The target is the mitochondrial pentatricopeptide repeat-containing protein At3g56030 from Arabidopsis thaliana.

Target sequence: STVNPNPTASPGRRTCVEFDNLIFKAGSSGDFEAVRRLLNSRVVNACFNTTATFKFLTNTDSYSSSLEDLRRILPQTDAGYTRKHSYETLIARLCKLGRIDDALVLINDMAIGEFGLSTCVFHPILNTLTKKNRIEEAWRVVELMRSHAIPVDVTSYNYFLTSHCYDGDVAEASRVLRKMEEEEEGVMSPDTRTYDALVLGACKSGRVEAAMAILRRMEEEGLSVLYATHAHVIGEMVESGYYALSVEFVMAYAGKDKRLDEENLGSLASKLIKRKRFKEAKMVLKEMSVRGLRMGDALREFHEKNVLQS

Starting minibinder: SPEEVEHLLKQALRRIEKLMEELEQLSKNLGDENLQEAAEDLYLALWFIYFALLRVRKGDTEKALELIDLAMKILEEAAKELQEAQDKTGNEDLSQAADRLKQAAQELRKAISQLREQLS

A model of the two together, with the target as the first chain:
């Protein structure tokens, strides 16, 4: 054989990378009987679905024919959980390609077949639609979930909240929160992503004080504060001209995580320099030096010329 | 009781939601900047009432009080903005909106009172 064997594999046994490559080659050439056989045999070698499994499916071929062939062979591959996971993996691939209608066809296949539907199969569909600002379609998917008695979870609502708050639409974000409250009885609990979205929304609406109050609540609840959450607040403070407050904010939260401190203070200093707010930038850089925080080359040069020499 | 506080907070949420709908319509009809600011404040007050409701359900009375107090302060700002719009326009629908805001604030004050009794 001229095949390049995996050096860690036993003689005569395929590796998971080899299966992925064979599946890609077979699918790309339209040999779906070979795809079916490879999917069935990979499980014997403890090789399961990955993001690479259906990567041969693209937007540059006769993909409607390829999808129909996949729909024909999937019921003949694997069994139980593994087969269900193949449908879920394919749905996620279709969403990545922007093929939402095709993903919904697979949802219907799962609904009328031997599998139950679960909330997680809808997550990539909702994520894609909300990121593309197709909010009305995303709500129709939620209604589809309800028609199948599939619970709408906090992750599902977070996709809507993030989209609305990114646009600064606190009215629509509030309507989503009301829907989440209606899902009560201790089942629906906001998580870190929920609070991150609301901090962003408050910032986008110019309500910095509310954003800080939400952030403080995240910390008091012991929630892990996302790196992005601090960036939202810092960015909005500088954008809105609250330069002194931005310095106060980063100083108030410094001291818990050295890497986060380096990002927050460094980013703020850079933004202040760009806005020609040199007094405030010097304060931040001085504090970075006192705390032993690393600076990038540009910030170090500015610090040496303007803080250390004075 | 915890059930009574939860009921009061849910009533406040419903009143604020209805008030937001009224203010959105009045803002379109009147074009008043104070009405827009009041509506935005009401949305934020709603967020903190919701957070307070979650703390009440977990039995965290002290944090619930902090969140309700913040919501009250936001409602007071909204009330000032409504009063300014009413003084400027003389619109009777704004008087009704102010009354609904007062009702929501009263429910929050009752919730505060009951939560403080639980701490004592």
């Amino acid at each position: 054989s001229t095949v390049n064997p995996n050096p860690t594999a036993s003689p005569g046994r395929r590796t998971c990378v080899e299966f992925d490559n064979l599946i890609f080659k077979a699918g790309s050439s339209g040999d779906f009987e070979a795809v079916r056989r490879l999917l069935n045999s990979r499980v014997v070698n403890a090789c399961f679905n990955t993001t690479a499994t259906f990567k041969f499916l693209t937007n540059t071929d006769s993909y409607s024919s390829s999808l129909e062939d996949l729909r024909r062979i999937l019921p003949q591959t694997d069994a139980g959980y593994t087969r269900k996971h193949s449908y879920e993996t394919l749905i996620a691939r279709l969403c990545k390609l922007g093929r939402i209608d095709d993903a919904l066809v697979l949802i219907n296949d799962m609904a009328i077949g031997e599998f139950g539907l679960s909330t997680c199969v809808f997550h990539p569909i909702l994520n894609t639609l909300t990121k593309k600002n197709r909010i009305e379609e995303a709500w129709r998917v939620v209604e589809l979930m309800r028609s199948h008695a599939i619970p709408v979870d906090v992750t599902s609502y977070n996709y809507f909240l993030t989209s609305h708050c990114y646009d600064g639409d606190v009215a629509e974000a509030s309507r989503v929160l009301r829907k989440m409250e209606e899902e009560e009885e201790g089942v629906m609990s906001p998580d870190t992503r929920t609070y991150d979205a609301l901090v962003l929304g408050a910032c986008k609406s110019g309500r910095v004080e509310a954003a800080m109050a939400i952030l403080r609540r995240m910390e008091e609840e012991g929630l892990s504060v996302l790196y992005a959450t601090h960036a939202h607040v810092i960015g909005e403070m500088v954008e809105s001209g609250y330069y002194a407050l931005s310095v106060e904010f980063v100083m108030a939260y410094a001291g818990k995580d050295k890497r986060l401190d380096e990002e927050n203070l460094g980013s703020l200093a850079s933004k202040l320099i760009k806005r020609k707010r040199f007094k405030e930038a010097k304060m931040v850089l001085k504090e970075m030096s006192v705390r032993g925080l690393r600076m990038g080359d540009a910030l170090r040069e500015f610090h040496e010329k303007n803080v250390l020499q004075s | 009781s915890p059930e009574e506080v939860e009921h009061l907070l849910k009533q406040a949420l419903r009143r604020i939601e209805k008030l937001m709908e009224e203010l959105e319509q009045l803002s379109k009809n009147l074009g008043d900047e104070n009405l827009q600011e009041a509506a935005e404040d009401l949305y934020l007050a709603l967020w903190f009432i919701y957070f307070a409701l979650l703390r009440v359900r977990k039995g965290d009375t002290e944090k619930a009080l902090e969140l309700i107090d913040l919501a009250m302060k936001i409602l007071e700002e909204a009330a000032k903005e409504l009063q300014e719009a009413q003084d400027k326009t003389g619109n009777e629908d704004l008087s009704q909106a102010a009354d609904r805001l007062k009702q929501a604030a009263q429910e929050l004050r009752k919730a505060i009172s009951q939560l403080r009794e639980q701490l004592s």

All structures and outcomes here come from a computational model, so they are plausible predictions that no experiment has checked.

## Mutant 1: Trp47His, Tyr50Met

Both replacements are on the binder's second helix. Trp47 lies against target Val170, Ser174, Leu177, Leu198 and Ile214 and hydrogen-bonds to the serine, while Tyr50 meets target Leu177, Glu181 and Pro190.

The mutant ranks far lower, so the starting design remains the parent. The binder can no longer be placed reliably. Smaller side chains probably leave this largely nonpolar patch poorly filled, though neither replacement can be blamed individually.

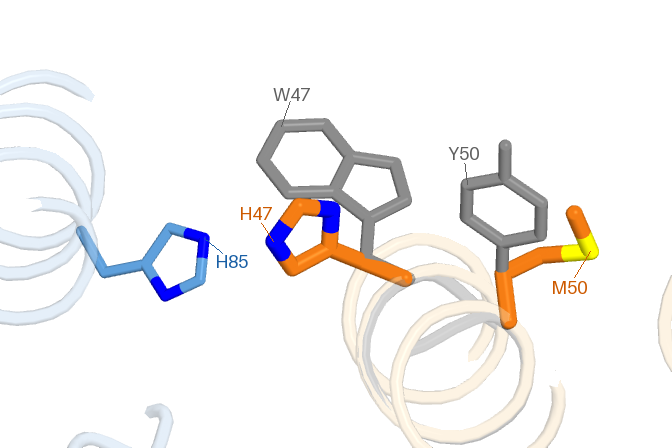
Trp47His and Tyr50Met near target His85, with the parent overlaid on the new pose (old side chains gray, new orange, target blue). These views use one predicted model apiece and draw its polar contacts as dashes; some don't hold up in repeat predictions, and the text doesn't count them.

## Mutant 2: Leu46Phe, Leu54Arg, Ile74Tyr

On helix 2, Leu46 touches target Arg178 and Leu54 touches target Pro190. Ile74, on helix 3, has no consistent partner.

The ranking hardly moves, and the parent stays. Phe46 spreads onto target Ser174 and Leu177, Arg54 hydrogen-bonds to target Ser189 and the Met188 backbone, and Tyr74 reaches target Ala210. Losses elsewhere, including binder Glu24's salt bridge to target Arg175, may offset these gains.

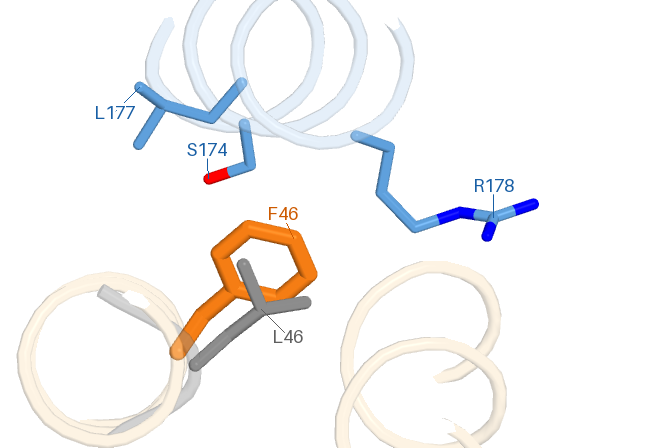
Leu46Phe beside target Ser174, Leu177 and Arg178.

## Mutant 3: Leu44Met, Leu54Arg, Arg55Met, Ile74Tyr

The replacements at 54 and 74 return with two others on helix 2. There, Leu44 rests on target Arg207 and Ala210, and Arg55 forms a salt bridge with target Glu221.

This set is predicted to boost binding greatly and becomes the parent. Met44 adds target Ala202, Met55 lies along target Arg217, Arg54 stays on target Pro190, and Tyr74 hydrogen-bonds to the target's Ala210 backbone. Binder Trp47 also gains target Gly201. Comparison with mutant 2 points to the methionines, whose flexible chains may fit well against alanines and arginine stems, but neither is tested alone.

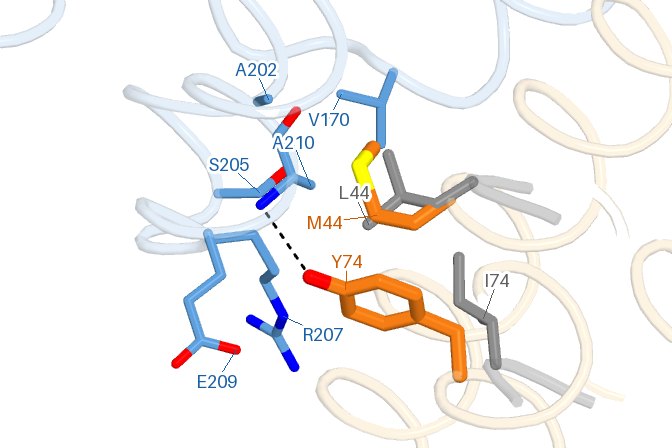
Leu44Met and Ile74Tyr among target Val170, Ala202, Arg207 and Ala210.

## Mutant 4: Leu13Met, Met20Ala

Neither of these helix 1 residues makes lasting contact with the target.

The mutant ranks higher, and both replacements are carried forward. The new side chains also stay off the target, while binder Glu21 gains a salt bridge to target Arg175 and a few other contacts lapse. Helix 1 may settle differently, but the contacts offer no clear explanation.

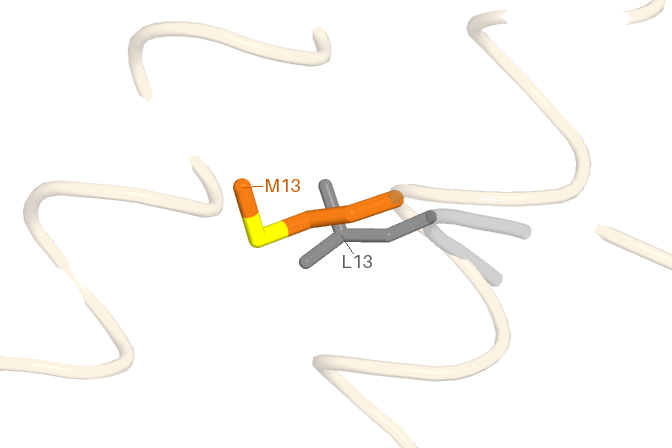
Leu13Met, with no target residue near enough to show.

## Mutant 5: Glu37Tyr, Tyr43Gln

Early in helix 2, Glu37 holds target Arg207 by a salt bridge and a backbone hydrogen bond. Tyr43 covers target Val170, Ala171 and Ser174.

The pair is predicted to be harmless, but brings no gain and is dropped. Tyr37 keeps only the backbone bond, while Gln43 still touches the valine and alanine and hydrogen-bonds to the serine. Binder Glu40 and Asp41 also pair with target Arg207, which may make Glu37's charge dispensable.

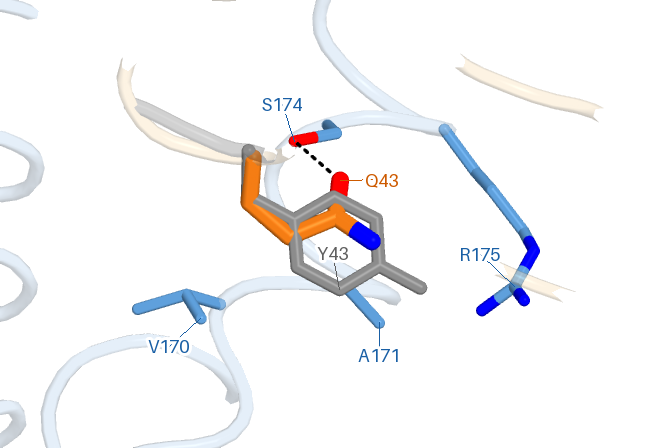
Tyr43Gln facing target Val170, Ala171, Ser174 and Arg175.

## Mutant 6: Arg15Met, Leu46Phe, Glu81Lys

Arg15, on helix 1, has no regular target partner. Leu46 now just grazes target Ser174, as Glu81 on helix 3 does target Arg207.

The result ranks level with the parent, which is retained. Phe46 lies against target Ser174 and Arg178, but Lys81 brings positive charge near target Arg207, and binder Arg54 trades its hydrogen bonds for a salt bridge to target Glu221. These effects may cancel.

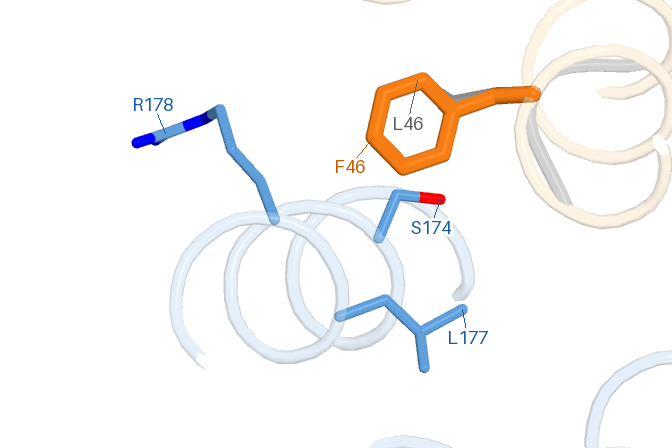
Leu46Phe with target Ser174, Leu177 and Arg178.

## Mutant 7: Lys58Tyr

Lys58, at the far end of helix 2, only brushes target Glu221.

Predicted binding is essentially unchanged, so lysine stays. The tyrosine hydrogen-bonds to target Ser189 while binder Met55 leaves target Arg217, perhaps an even exchange.

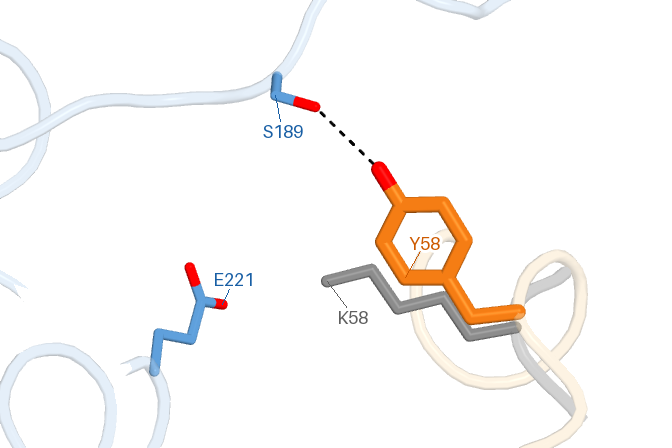
Lys58Tyr near target Ser189 and Glu221.

## Mutant 8: Leu46Phe, Met55Tyr, Glu81Lys

The marginal contacts at 46 and 81 are altered again, now along with Met55, which leans on target Arg217.

This mutant ranks neither higher nor lower and is set aside. Phe46 and Lys81 sit as before, and Tyr55 turns to hydrogen-bond with target Glu221. Position 55 seems able to use either partner.

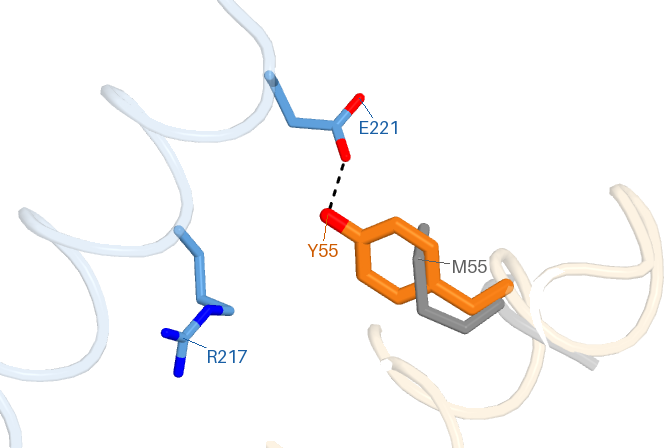
Met55Tyr with target Arg217 and Glu221.

## Mutant 9: Leu46Phe, Glu81Lys

Here the two replacements come by themselves, at residues that skim target Ser174 and Arg207, respectively.

They are predicted to be slightly helpful and pass into the parent. Phe46 covers target Ser174 and Arg178, while Lys81 again sits near a like charge. The ring's broader surface is the more plausible benefit, but it is not isolated, and the same pair gives no net gain in mutants 6 and 8.

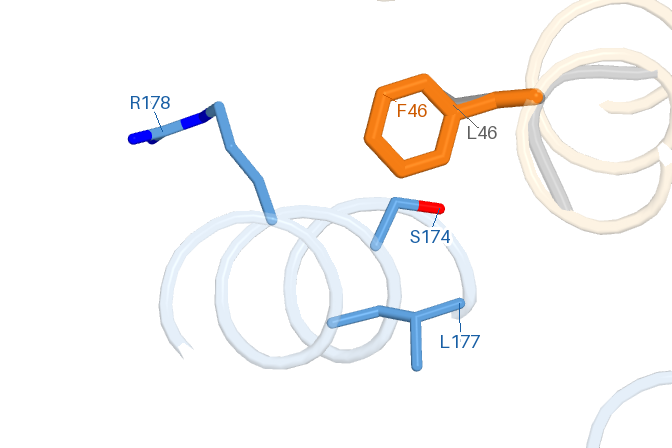
Leu46Phe alongside target Ser174, Leu177 and Arg178.

## Mutant 10: Arg54Met, Met55Arg, Lys58Arg

In this parent, Arg54 rests on a target loop, hydrogen-bonding to Ser189 and the backbones of Gly186 and Met188. Binder Met55 touches target Arg217, and Lys58 pairs with target Glu221.

The combination ranks about the same and is not adopted. Met54 keeps only target Pro190, Arg55 forms salt bridges with target Glu220 and Glu221, and Arg58 preserves the lysine's pairing. Either the new bridges compensate, or the loop hydrogen bonds, which compete with water, are worth little.

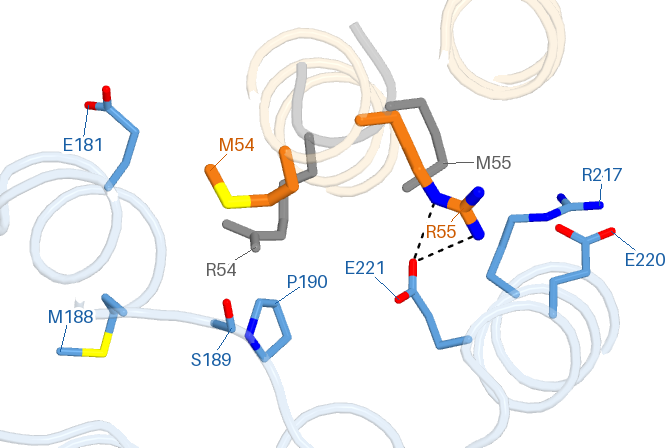
Arg54Met and Met55Arg near target Met188, Ser189, Pro190, Arg217, Glu220 and Glu221.

## Mutant 11: Glu37Arg

This replacement reverses the charge of a residue salt-bridged to target Arg207.

It is predicted to be harmless, and the parent stands. The backbone hydrogen bond survives although like charges are now neighbors, and binder Lys10 gains a bridge to target Glu185. Together with mutant 5, this suggests that the side chain at 37 matters little.

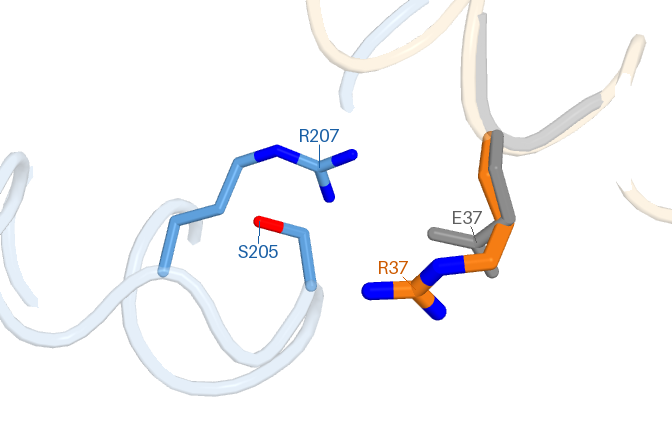
Glu37Arg beside target Ser205 and Arg207.

## Mutant 12: Met55Leu

Met55, lying on target Arg217, gives way to a branched side chain of similar size.

No appreciable change in binding is predicted, and methionine is kept. Leu55 makes the same contact, so either nonpolar residue apparently suits the arginine's stem.

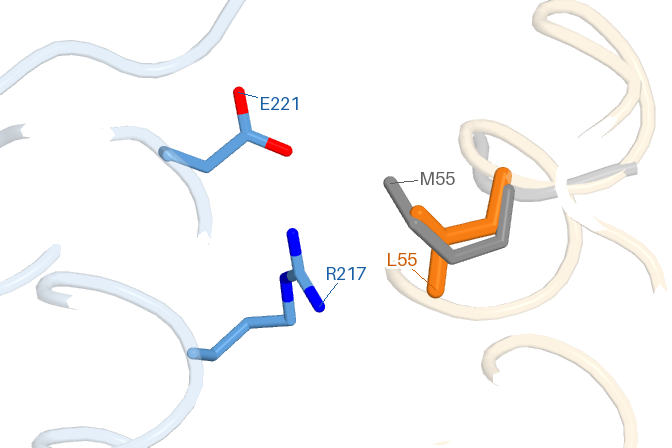
Met55Leu with target Arg217 and Glu221.

## Mutant 13: Arg15Met, Met55Leu

The same replacement opposite target Arg217 is joined by one at Arg15, outside the interface.

The ranking holds steady, and neither is carried forward. Leu55 keeps its partner and Met15 finds none, consistent with position 15 having little influence.

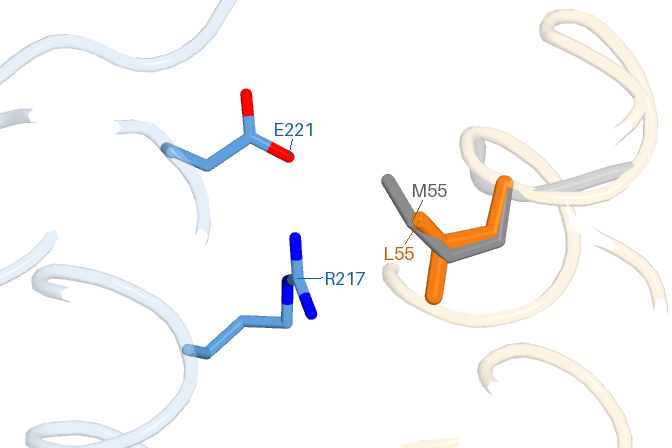
Met55Leu near target Arg217 and Glu221.

## Mutant 14: Glu24Leu, Met55Leu

Glu24, on helix 1, lies just within reach of target Ala171, while Met55 contacts target Arg217.

Replacing both is predicted to be neutral, leaving the parent in place. Leu55 behaves as before, and Leu24 still only grazes the alanine, probably burying too little surface to matter.

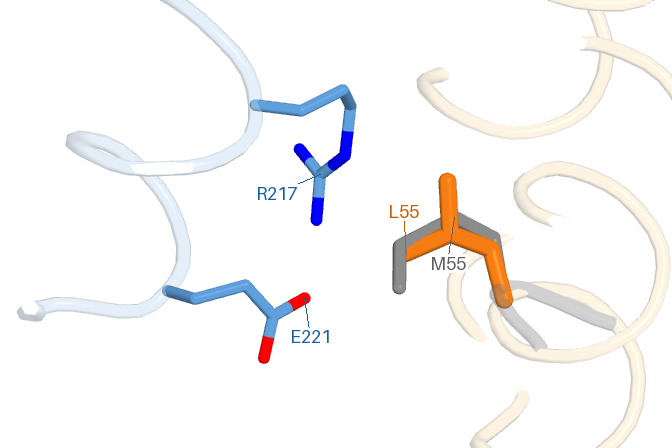
Met55Leu beside target Arg217 and Glu221.

## What the target wants

The best design is mutant 9, which ranks far higher than the start and has a confidently predicted interface. It carries Leu13Met, Met20Ala, Leu44Met, Leu46Phe, Leu54Arg, Arg55Met, Ile74Tyr and Glu81Lys.

Final sequence: SPEEVEHLLKQAMRRIEKLAEELEQLSKNLGDENLQEAAEDLYMAFWFIYFALRMVRKGDTEKALELIDLAMKYLEEAAKKLQEAQDKTGNEDLSQAADRLKQAAQELRKAISQLREQLS

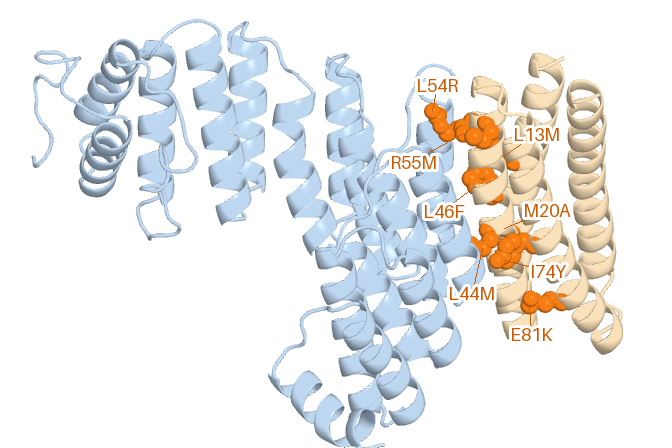
The final complex, with the target pale blue, the binder pale orange and the replaced side chains as orange spheres.

The predictions favor a binder whose second helix presents large aromatics (Trp47, Phe48, Tyr50 and Phe51) to the nonpolar surface around target Leu177, Leu198 and Ile214. Beside these, the best design has flexible Met44 and hydrogen-bonding Tyr74 at target Ala210, with Phe46 a possible small bonus. Met13 and Ala20 are favored as a pair despite making no steady target contact.

Complementary charges line the edge: binder Glu17 and Glu21 meet target Arg178 and Arg175, binder Glu40 and Asp41 meet target Arg207, and binder Arg57 meets target Glu181. Binder positions 37, 43, 54, 55 and 58 accept varied chemistry, and a new hydrogen bond or salt bridge there need not raise the ranking. The change to avoid is shrinking Trp47 and Tyr50 together, which is predicted to diminish binding severely.